# Substitutions in a minibinder against a DUF192 protein

A tryptophan sits in a loop of the DUF192 domain-containing protein from Halomonadaceae, flanked in the sequence by arginines and a tyrosine. Together with nearby helices, this loop forms the site addressed by a 78-residue minibinder. Every structure here is computed, and every binding outcome is inferred from those structures without measurement.

Target sequence: MTLTRRRLLYAALTLPAAALMPTSWLWAQTPQANDRRTAVIHTAQGPHRLSVEVAKTPAQRAQGLMGRRQLGAEHGMLFVYTRLQRARSAFWMYRTLIPLDIAFIDGDGRIVSLQTMPPCASDDSAQCPTYSPGSAYHAALEVNAGYFAERGISEGDCVSAPMLSGKCPTE

Starting binder: QKLRKYKVKALVDDDDDDDDDELREFTAYLEDDDKNYEPLAGHFFDDDGKPILAFFNKKTGKFKFGELDKKKGEAIVR

Folding the sequences together gives this model.
Amino acid sequence: MTLTRRRLLYAALTLPAAALMPTSWLWAQTPQANDRRTAVIHTAQGPHRLSVEVAKTPAQRAQGLMGRRQLGAEHGMLFVYTRLQRARSAFWMYRTLIPLDIAFIDGDGRIVSLQTMPPCASDDSAQCPTYSPGSAYHAALEVNAGYFAERGISEGDCVSAPMLSGKCPTE
Amino acid sequence: QKLRKYKVKALVDDDDDDDDDELREFTAYLEDDDKNYEPLAGHFFDDDGKPILAFFNKKTGKFKFGELDKKKGEAIVR
Repeated sequence: MTLTRRRLLYAALTLPAAALMPTSWLWAQTPQANDRRTAVIHTAQGPHRLSVEVAKTPAQRAQGLMGRRQLGAEHGMLFVYTRLQRARSAFWMYRTLIPLDIAFIDGDGRIVSLQTMPPCASDDSAQCPTYSPGSAYHAALEVNAGYFAERGISEGDCVSAPMLSGKCPTE
Repeated sequence: QKLRKYKVKALVDDDDDDDDDELREFTAYLEDDDKNYEPLAGHFFDDDGKPILAFFNKKTGKFKFGELDKKKGEAIVR
């Protein structure tokens, strides 16, 4: 039986293409152990469901989506805080390789600002622009660029998720 | 272990006044001799909304954080 030789073939075939990547970028492909949850964006045109990674610690929020080469069309990252964030508390795209949209969400679950953020792959973080809402916020949601516009999602629409305390109208 | 010293700018907003947030220069001390750590220019805040300084290691992808001491104009990052 030839199946017993599979170990030699298996070992040769299991050398991943990732071994050809510079080791300094491998950390960008393995996010910290972020949980996935369902978030729902409630609009007049109906609900939009997302699978979100939750960033709740300083390290998880700082890493964000750095180094990601793609994000699923119905995937995102929900940044959560225990305290209200001031309007000038900004986000950035340092070492972020894909364009993103961001929604800043207040304590009632309402979107107070939507922005599109182009990539910034600079090694110098001072070269990366920052993005802040004009209003206080309690969470932020990052998705692929164009996601909100393609779905008619706007400021005032409500976001619900298990870790958000705001109450949205149910469909 | 020898401290590595950096001049950094951080946005500070822990005054209860209605003043605008300001970029202010701090002296940051890193208790780590790994030269791949560098301070980030971004604005970082802890869970209480207080400004913190972040260092990022470009080789390992790890972060270190330190509280800003507004009175001393310093931060110690371990």

In the starting model, binder L40 and F44 rest against that tryptophan, target W92. Binder F56, F63 and F65 cover neighbouring helix and loop residues, while D13, D21 and D47 pair with target arginines. Each variant is compared with the template, the best design up to that point.

## F63Y and F65L

Together, F63Y and F65L are predicted to weaken binding severely. In the template, these fifth-strand phenylalanines cover target P58, A59, A62, Q63 and M66. The variant cannot be placed reliably on the target. An added hydroxyl or a lost ring may suit this largely nonpolar patch poorly.

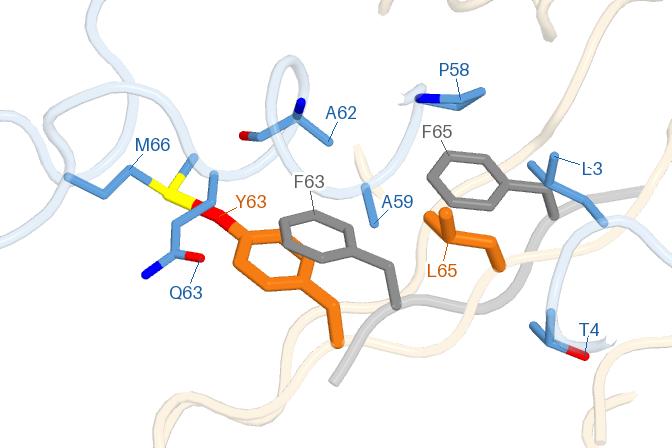
F63Y and F65L near target P58, A59, A62, Q63 and M66, with old side chains gray, new ones orange and target residues blue. In every panel, a dashed line is a polar contact in that particular model; only those that persist from model to model count as bonds in the text.

## D13N and F44W

D13N with F44W is expected to hurt. On the first strand, asparagine trades a salt bridge to target R86 for a hydrogen bond. Loop residue 44 loses its steady contact with target A62 and W92, and the binder shifts. The larger ring may fit badly, though the lost charge could also matter.

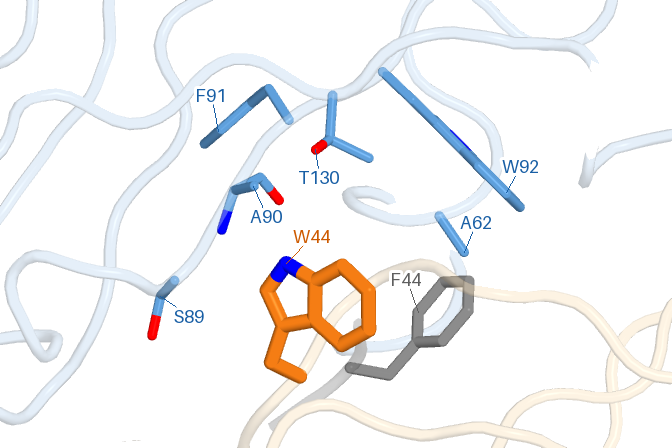
F44W beside target A62, A90 and W92.

## D21N and A41G

The pairing of D21N and A41G is predicted to be tolerated, without a gain, so the template stays. Second-strand residue 21 gives up its salt bridge to target R86 and backbone hydrogen bond to R88. Loop residue 41 loses its hold on target S125 and A126. New contacts, binder H43 with target W92 and binder F45 with target R88, may compensate.

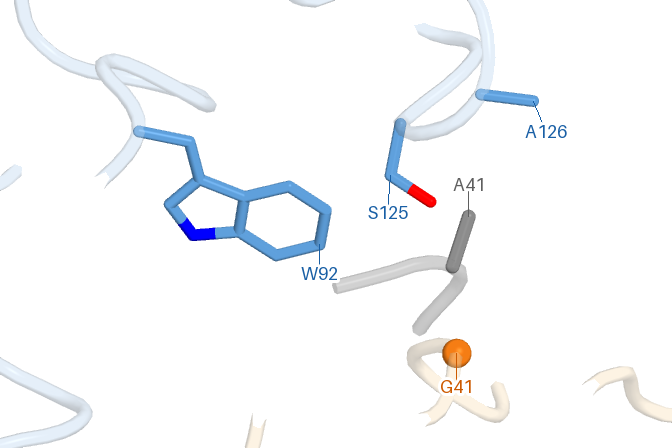
A41G beside target W92, S125 and A126.

## F45Y and F63Y

With F45Y and F63Y, the design is less likely to bind, by the model. Loop residue F45 originally meets target S89, and F63 meets A62, Q63 and M66, but the variant has no dependable placement. F63Y accompanies this result for a second time, which casts suspicion on its hydroxyl without isolating it.

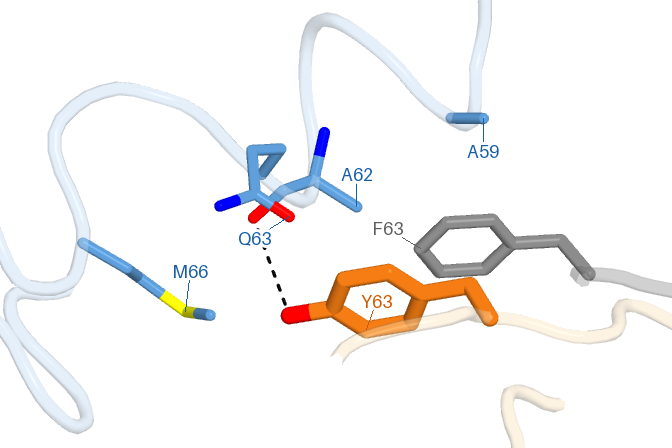
F63Y beside target A62, Q63 and M66.

## D13N and D47F

Combining D13N with D47F is predicted to be damaging. Residue 13 still touches target R86 but has no salt bridge. In its loop, residue 47 exchanges a salt bridge to target R61 and a backbone hydrogen bond to T82 for contact with P58, and the binder moves. Nonpolar contact apparently does not make up for these losses.

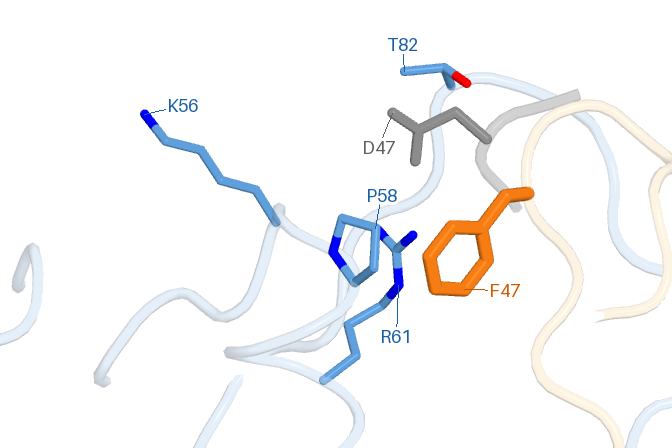
D47F among target P58, R61 and T82.

## L40N and T60L

The variant carrying L40N and T60L is predicted to bind more weakly. In the loop at position 40, leucine spans target W92 and Y94, whereas asparagine reaches only W92. Loop residue 60 loses only a marginal contact with target W27, so reduced nonpolar cover of the two rings is the more plausible cause.

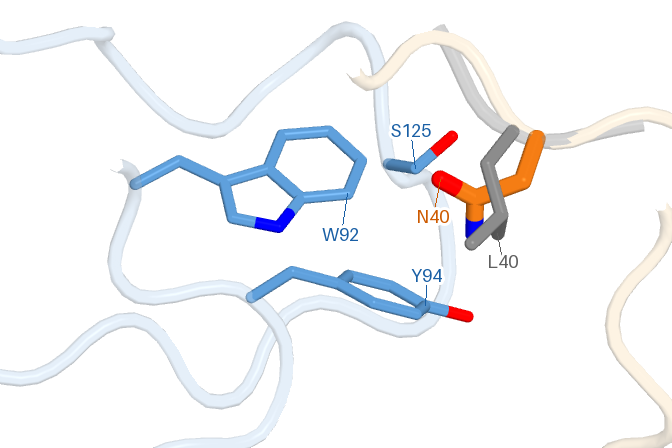
L40N beside target W92 and Y94.

## N36D and D47N

N36D together with D47N is predicted to strengthen binding, and both enter the template. Loop residue 36 has no persistent target contact in either form. N47 keeps the backbone hydrogen bond to target T82 and replaces the R61 salt bridge with a hydrogen bond, while binder I52 gains contact with target P58. A neutral polar group seems sufficient here, but neither substitution can take sole credit.

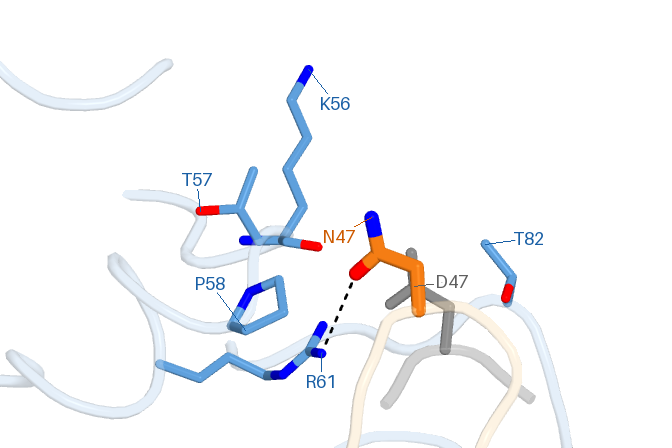
D47N among target P58, R61 and T82.

## F45H

F45H alone is expected to help and is carried forward. Histidine keeps this loop position's backbone hydrogen bond to target R61 but leaves R88 and S89. Nearby, binder H43 gains contact with target A90 and a hydrogen bond to its backbone, although N47 releases target R61. The smaller, polar ring may let the loop settle differently.

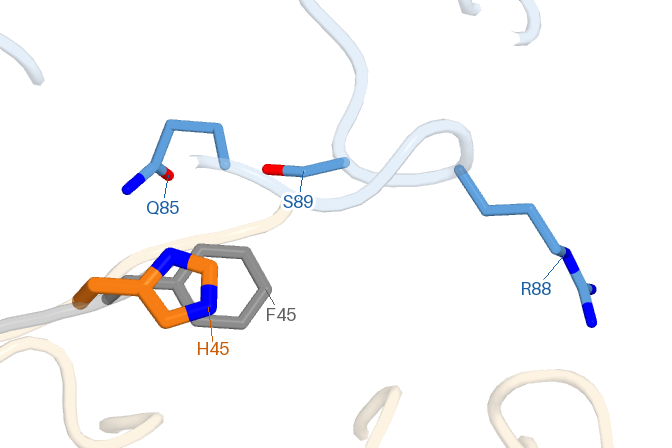
F45H near target Q85, R88 and S89.

## D19N and H43P

The model expects D19N with H43P to hurt. Loop residue 19 only grazes a target arginine before and after. H43, also in a loop, hydrogen-bonds to the backbone of target R88 and A90. Proline lies against target A90, W92 and T130 but cannot donate a hydrogen bond, which may explain the decline.

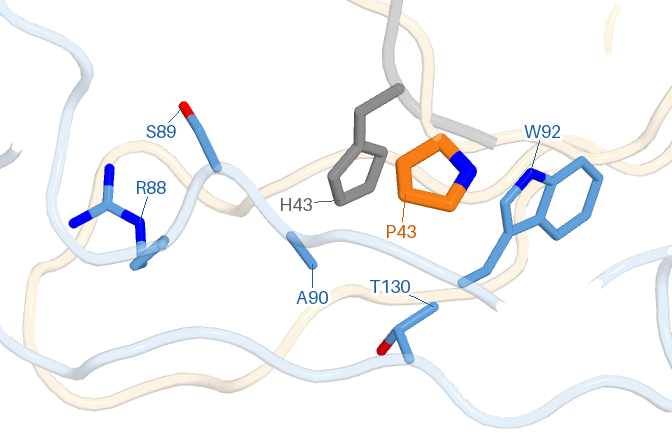
H43P among target R88, A90, W92 and T130.

## L40H and G42E

L40H and G42E make the design far less likely to bind, by the model, and no trustworthy arrangement emerges. In the template loop, L40 covers target W92 and Y94, and G42 skims W92. Both substitutions bring polar groups to this aromatic surface, and glutamate also adds bulk where glycine has no side chain.

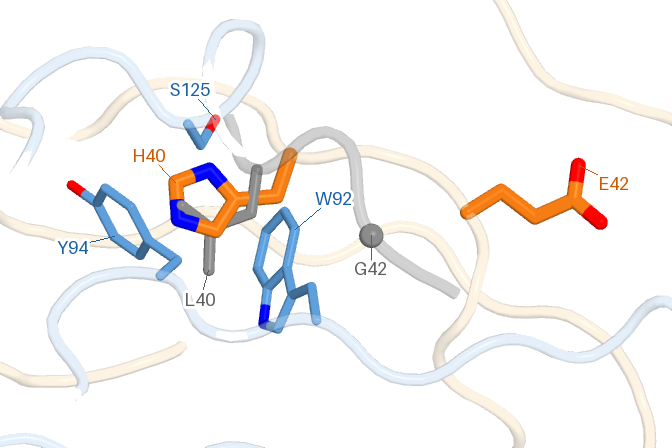
L40H and G42E near target W92 and Y94.

## D21F

On its own, D21F is predicted to weaken binding. The ring on the second strand lies against target R86 and R88 but forfeits the R86 salt bridge and the backbone hydrogen bond to R88. Binder D20 gains a salt bridge to target R88, while binder H45 loses its backbone bond to target R61. In this background, the exchange appears unfavourable.

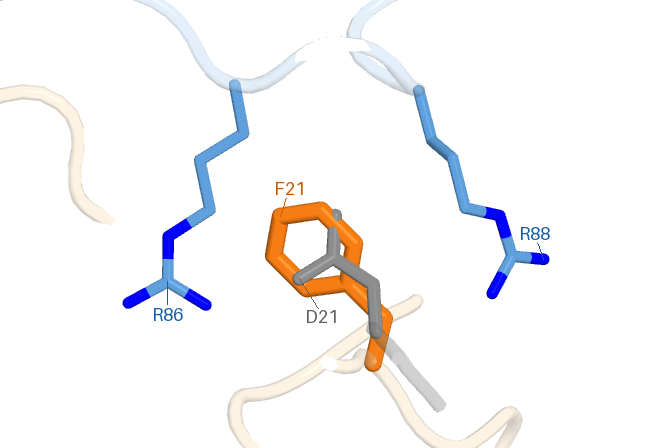
D21F beside target R86 and R88.

## D19E and G49Y

D19E with G49Y is predicted to be severely damaging. These loop positions only brush target R86 and R83, respectively, yet the variant has no reliable bound position. Such light contacts do not explain the result, although tyrosine might crowd a loop that needs glycine.

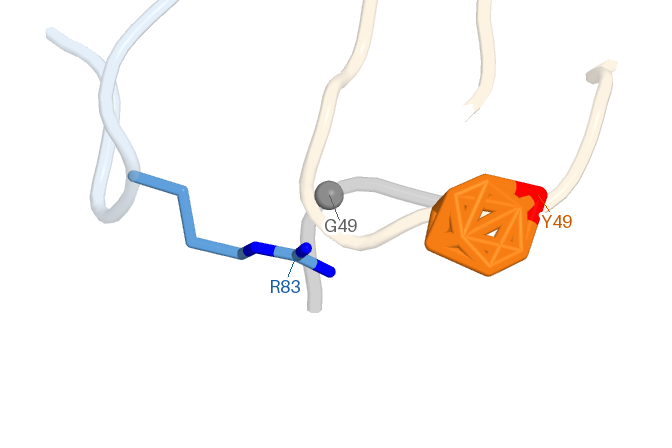
G49Y beside target R83.

## H43P

H43P by itself is expected to hurt greatly. The loop loses its hydrogen bonds to the backbone of target R88 and A90, and proline scarcely reaches A90. Binder D21 also loses its salt bridge to target R86. This isolates proline as unfavourable, probably through lost hydrogen bonding or a constrained backbone. Why the predicted loss is smaller alongside D19N remains uncertain.

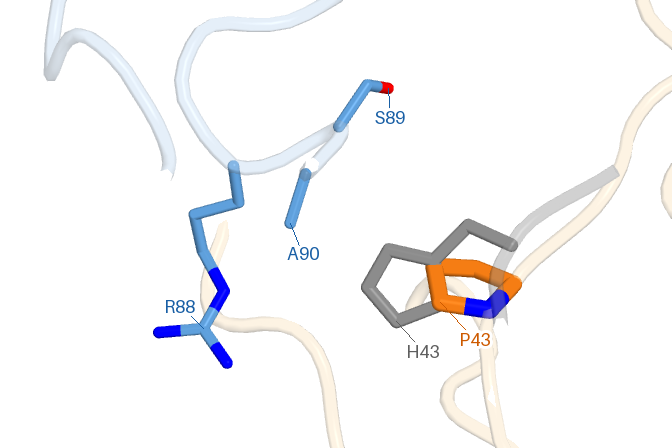
H43P beside target R88, S89 and A90.

## D21F and H45F

With D21F and H45F, the design is predicted to bind more tightly and becomes the template. F21 replaces the aspartate's polar bonds with contact across target R86, R88 and S89. The restored F45 gives up the backbone bond to target R61 and also meets S89. Binder D20 gains a salt bridge to target R88, and binder G49 a backbone hydrogen bond to target R86. Since D21F is predicted to hurt alongside H45, the two phenylalanines appear to cooperate.

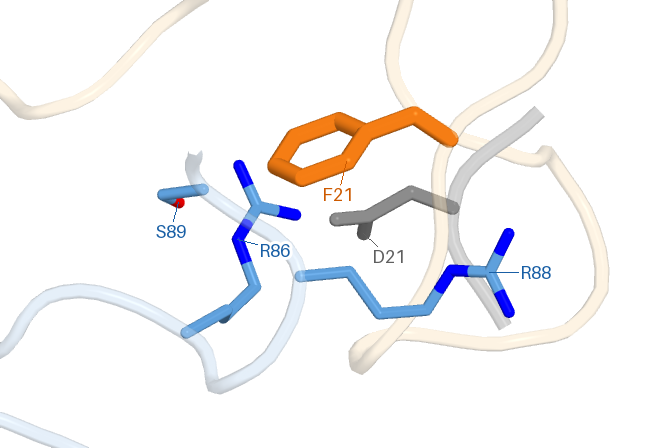
D21F beside target R86, R88 and S89.

## L40I and K58P

L40I plus K58P is predicted to weaken binding. Isoleucine retains contact with target W92 and Y94. Proline at loop position 58 removes a positive charge near target R95 and makes a backbone hydrogen bond to W27, but loses the lysine's bond to the D123 backbone. Binder A41 and F56 also release target A126 and Y94, respectively, so relieving the repulsion may not offset the disturbance.

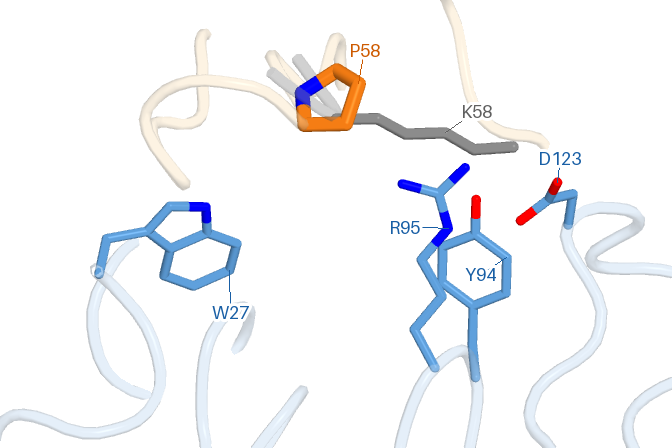
K58P among target W27, R95 and D123.

## A41L and N47D

A41L with N47D leaves predicted binding about the same, and neither is retained. L41 only skirts target W92 and S125, losing the alanine's backbone bond to S125 and contact with A126. D47 restores the salt bridge to target R61 and keeps the T82 bond. The effects may cancel, or both may be small.

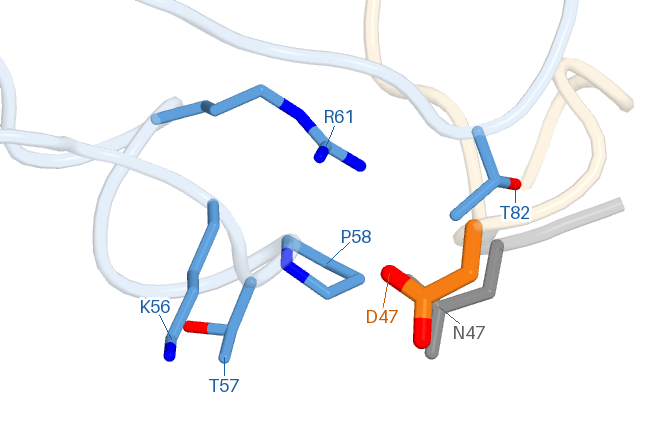
N47D beside target R61 and T82.

## F21Y and A41D

Finally, F21Y with A41D is predicted to bind much more weakly. Tyrosine keeps target R86 and R88 but loses S89, while binder H43 leaves target A90. D41 gives up the hold on target S125 and A126, as glycine and leucine do in tolerated variants. That loss alone therefore seems insufficient, and the added charge or hydroxyl may be responsible.

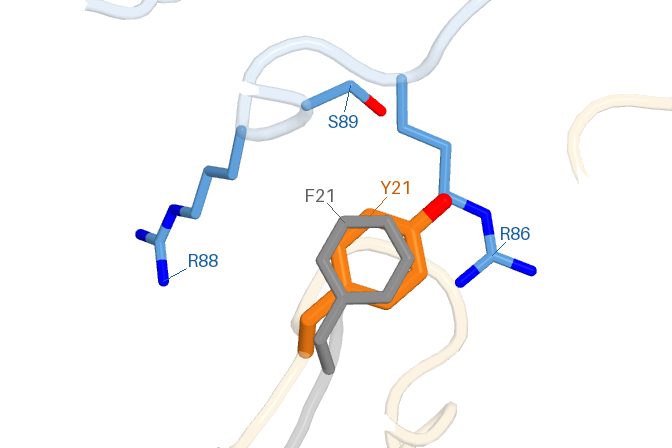
F21Y beside target R86, R88 and S89.

## What the predictions favor

The best design is the one produced by D21F and H45F. It differs from the start by D21F, N36D and D47N, is predicted to bind far more tightly, and has a confidently modelled interface.

Final binder: QKLRKYKVKALVDDDDDDDDFELREFTAYLEDDDKDYEPLAGHFFDNDGKPILAFFNKKTGKFKFGELDKKKGEAIVR

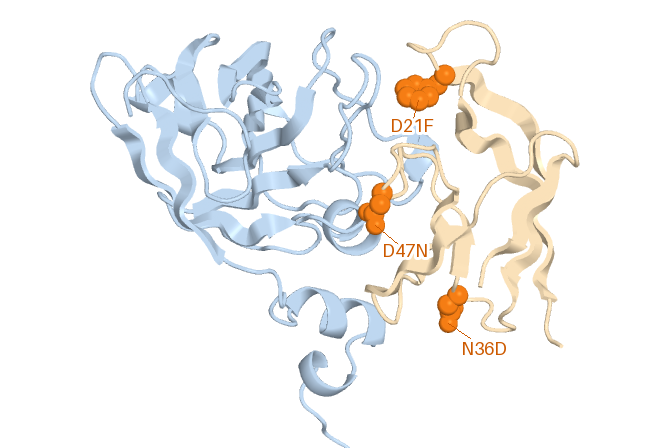
The final complex, with the target pale blue, the binder pale orange and side chains differing from the start as orange spheres.

The predictions favor a nonpolar centre: binder L40 on target W92 and Y94, F44 on A62 and W92, F56 on W27, M66, Y94 and R95, and F63 and F65 on the helix bearing A62. Binder F21 and F45 are favored as a pair around target S89, with acidic D13 and D20 engaging target R86 and R88. Histidine at binder position 43 supplies a hydrogen bond to the target A90 backbone, and position 47 suits asparagine or aspartate near target R61 and T82.

The clearest substitution to avoid is proline at binder position 43. With less certainty, since they appear only in pairs, the predictions also disfavor replacing L40 or the phenylalanines of the nonpolar centre, neutralising D13, placing acids at 41 or 42, introducing proline at 58, and putting large rings at 47 or 49.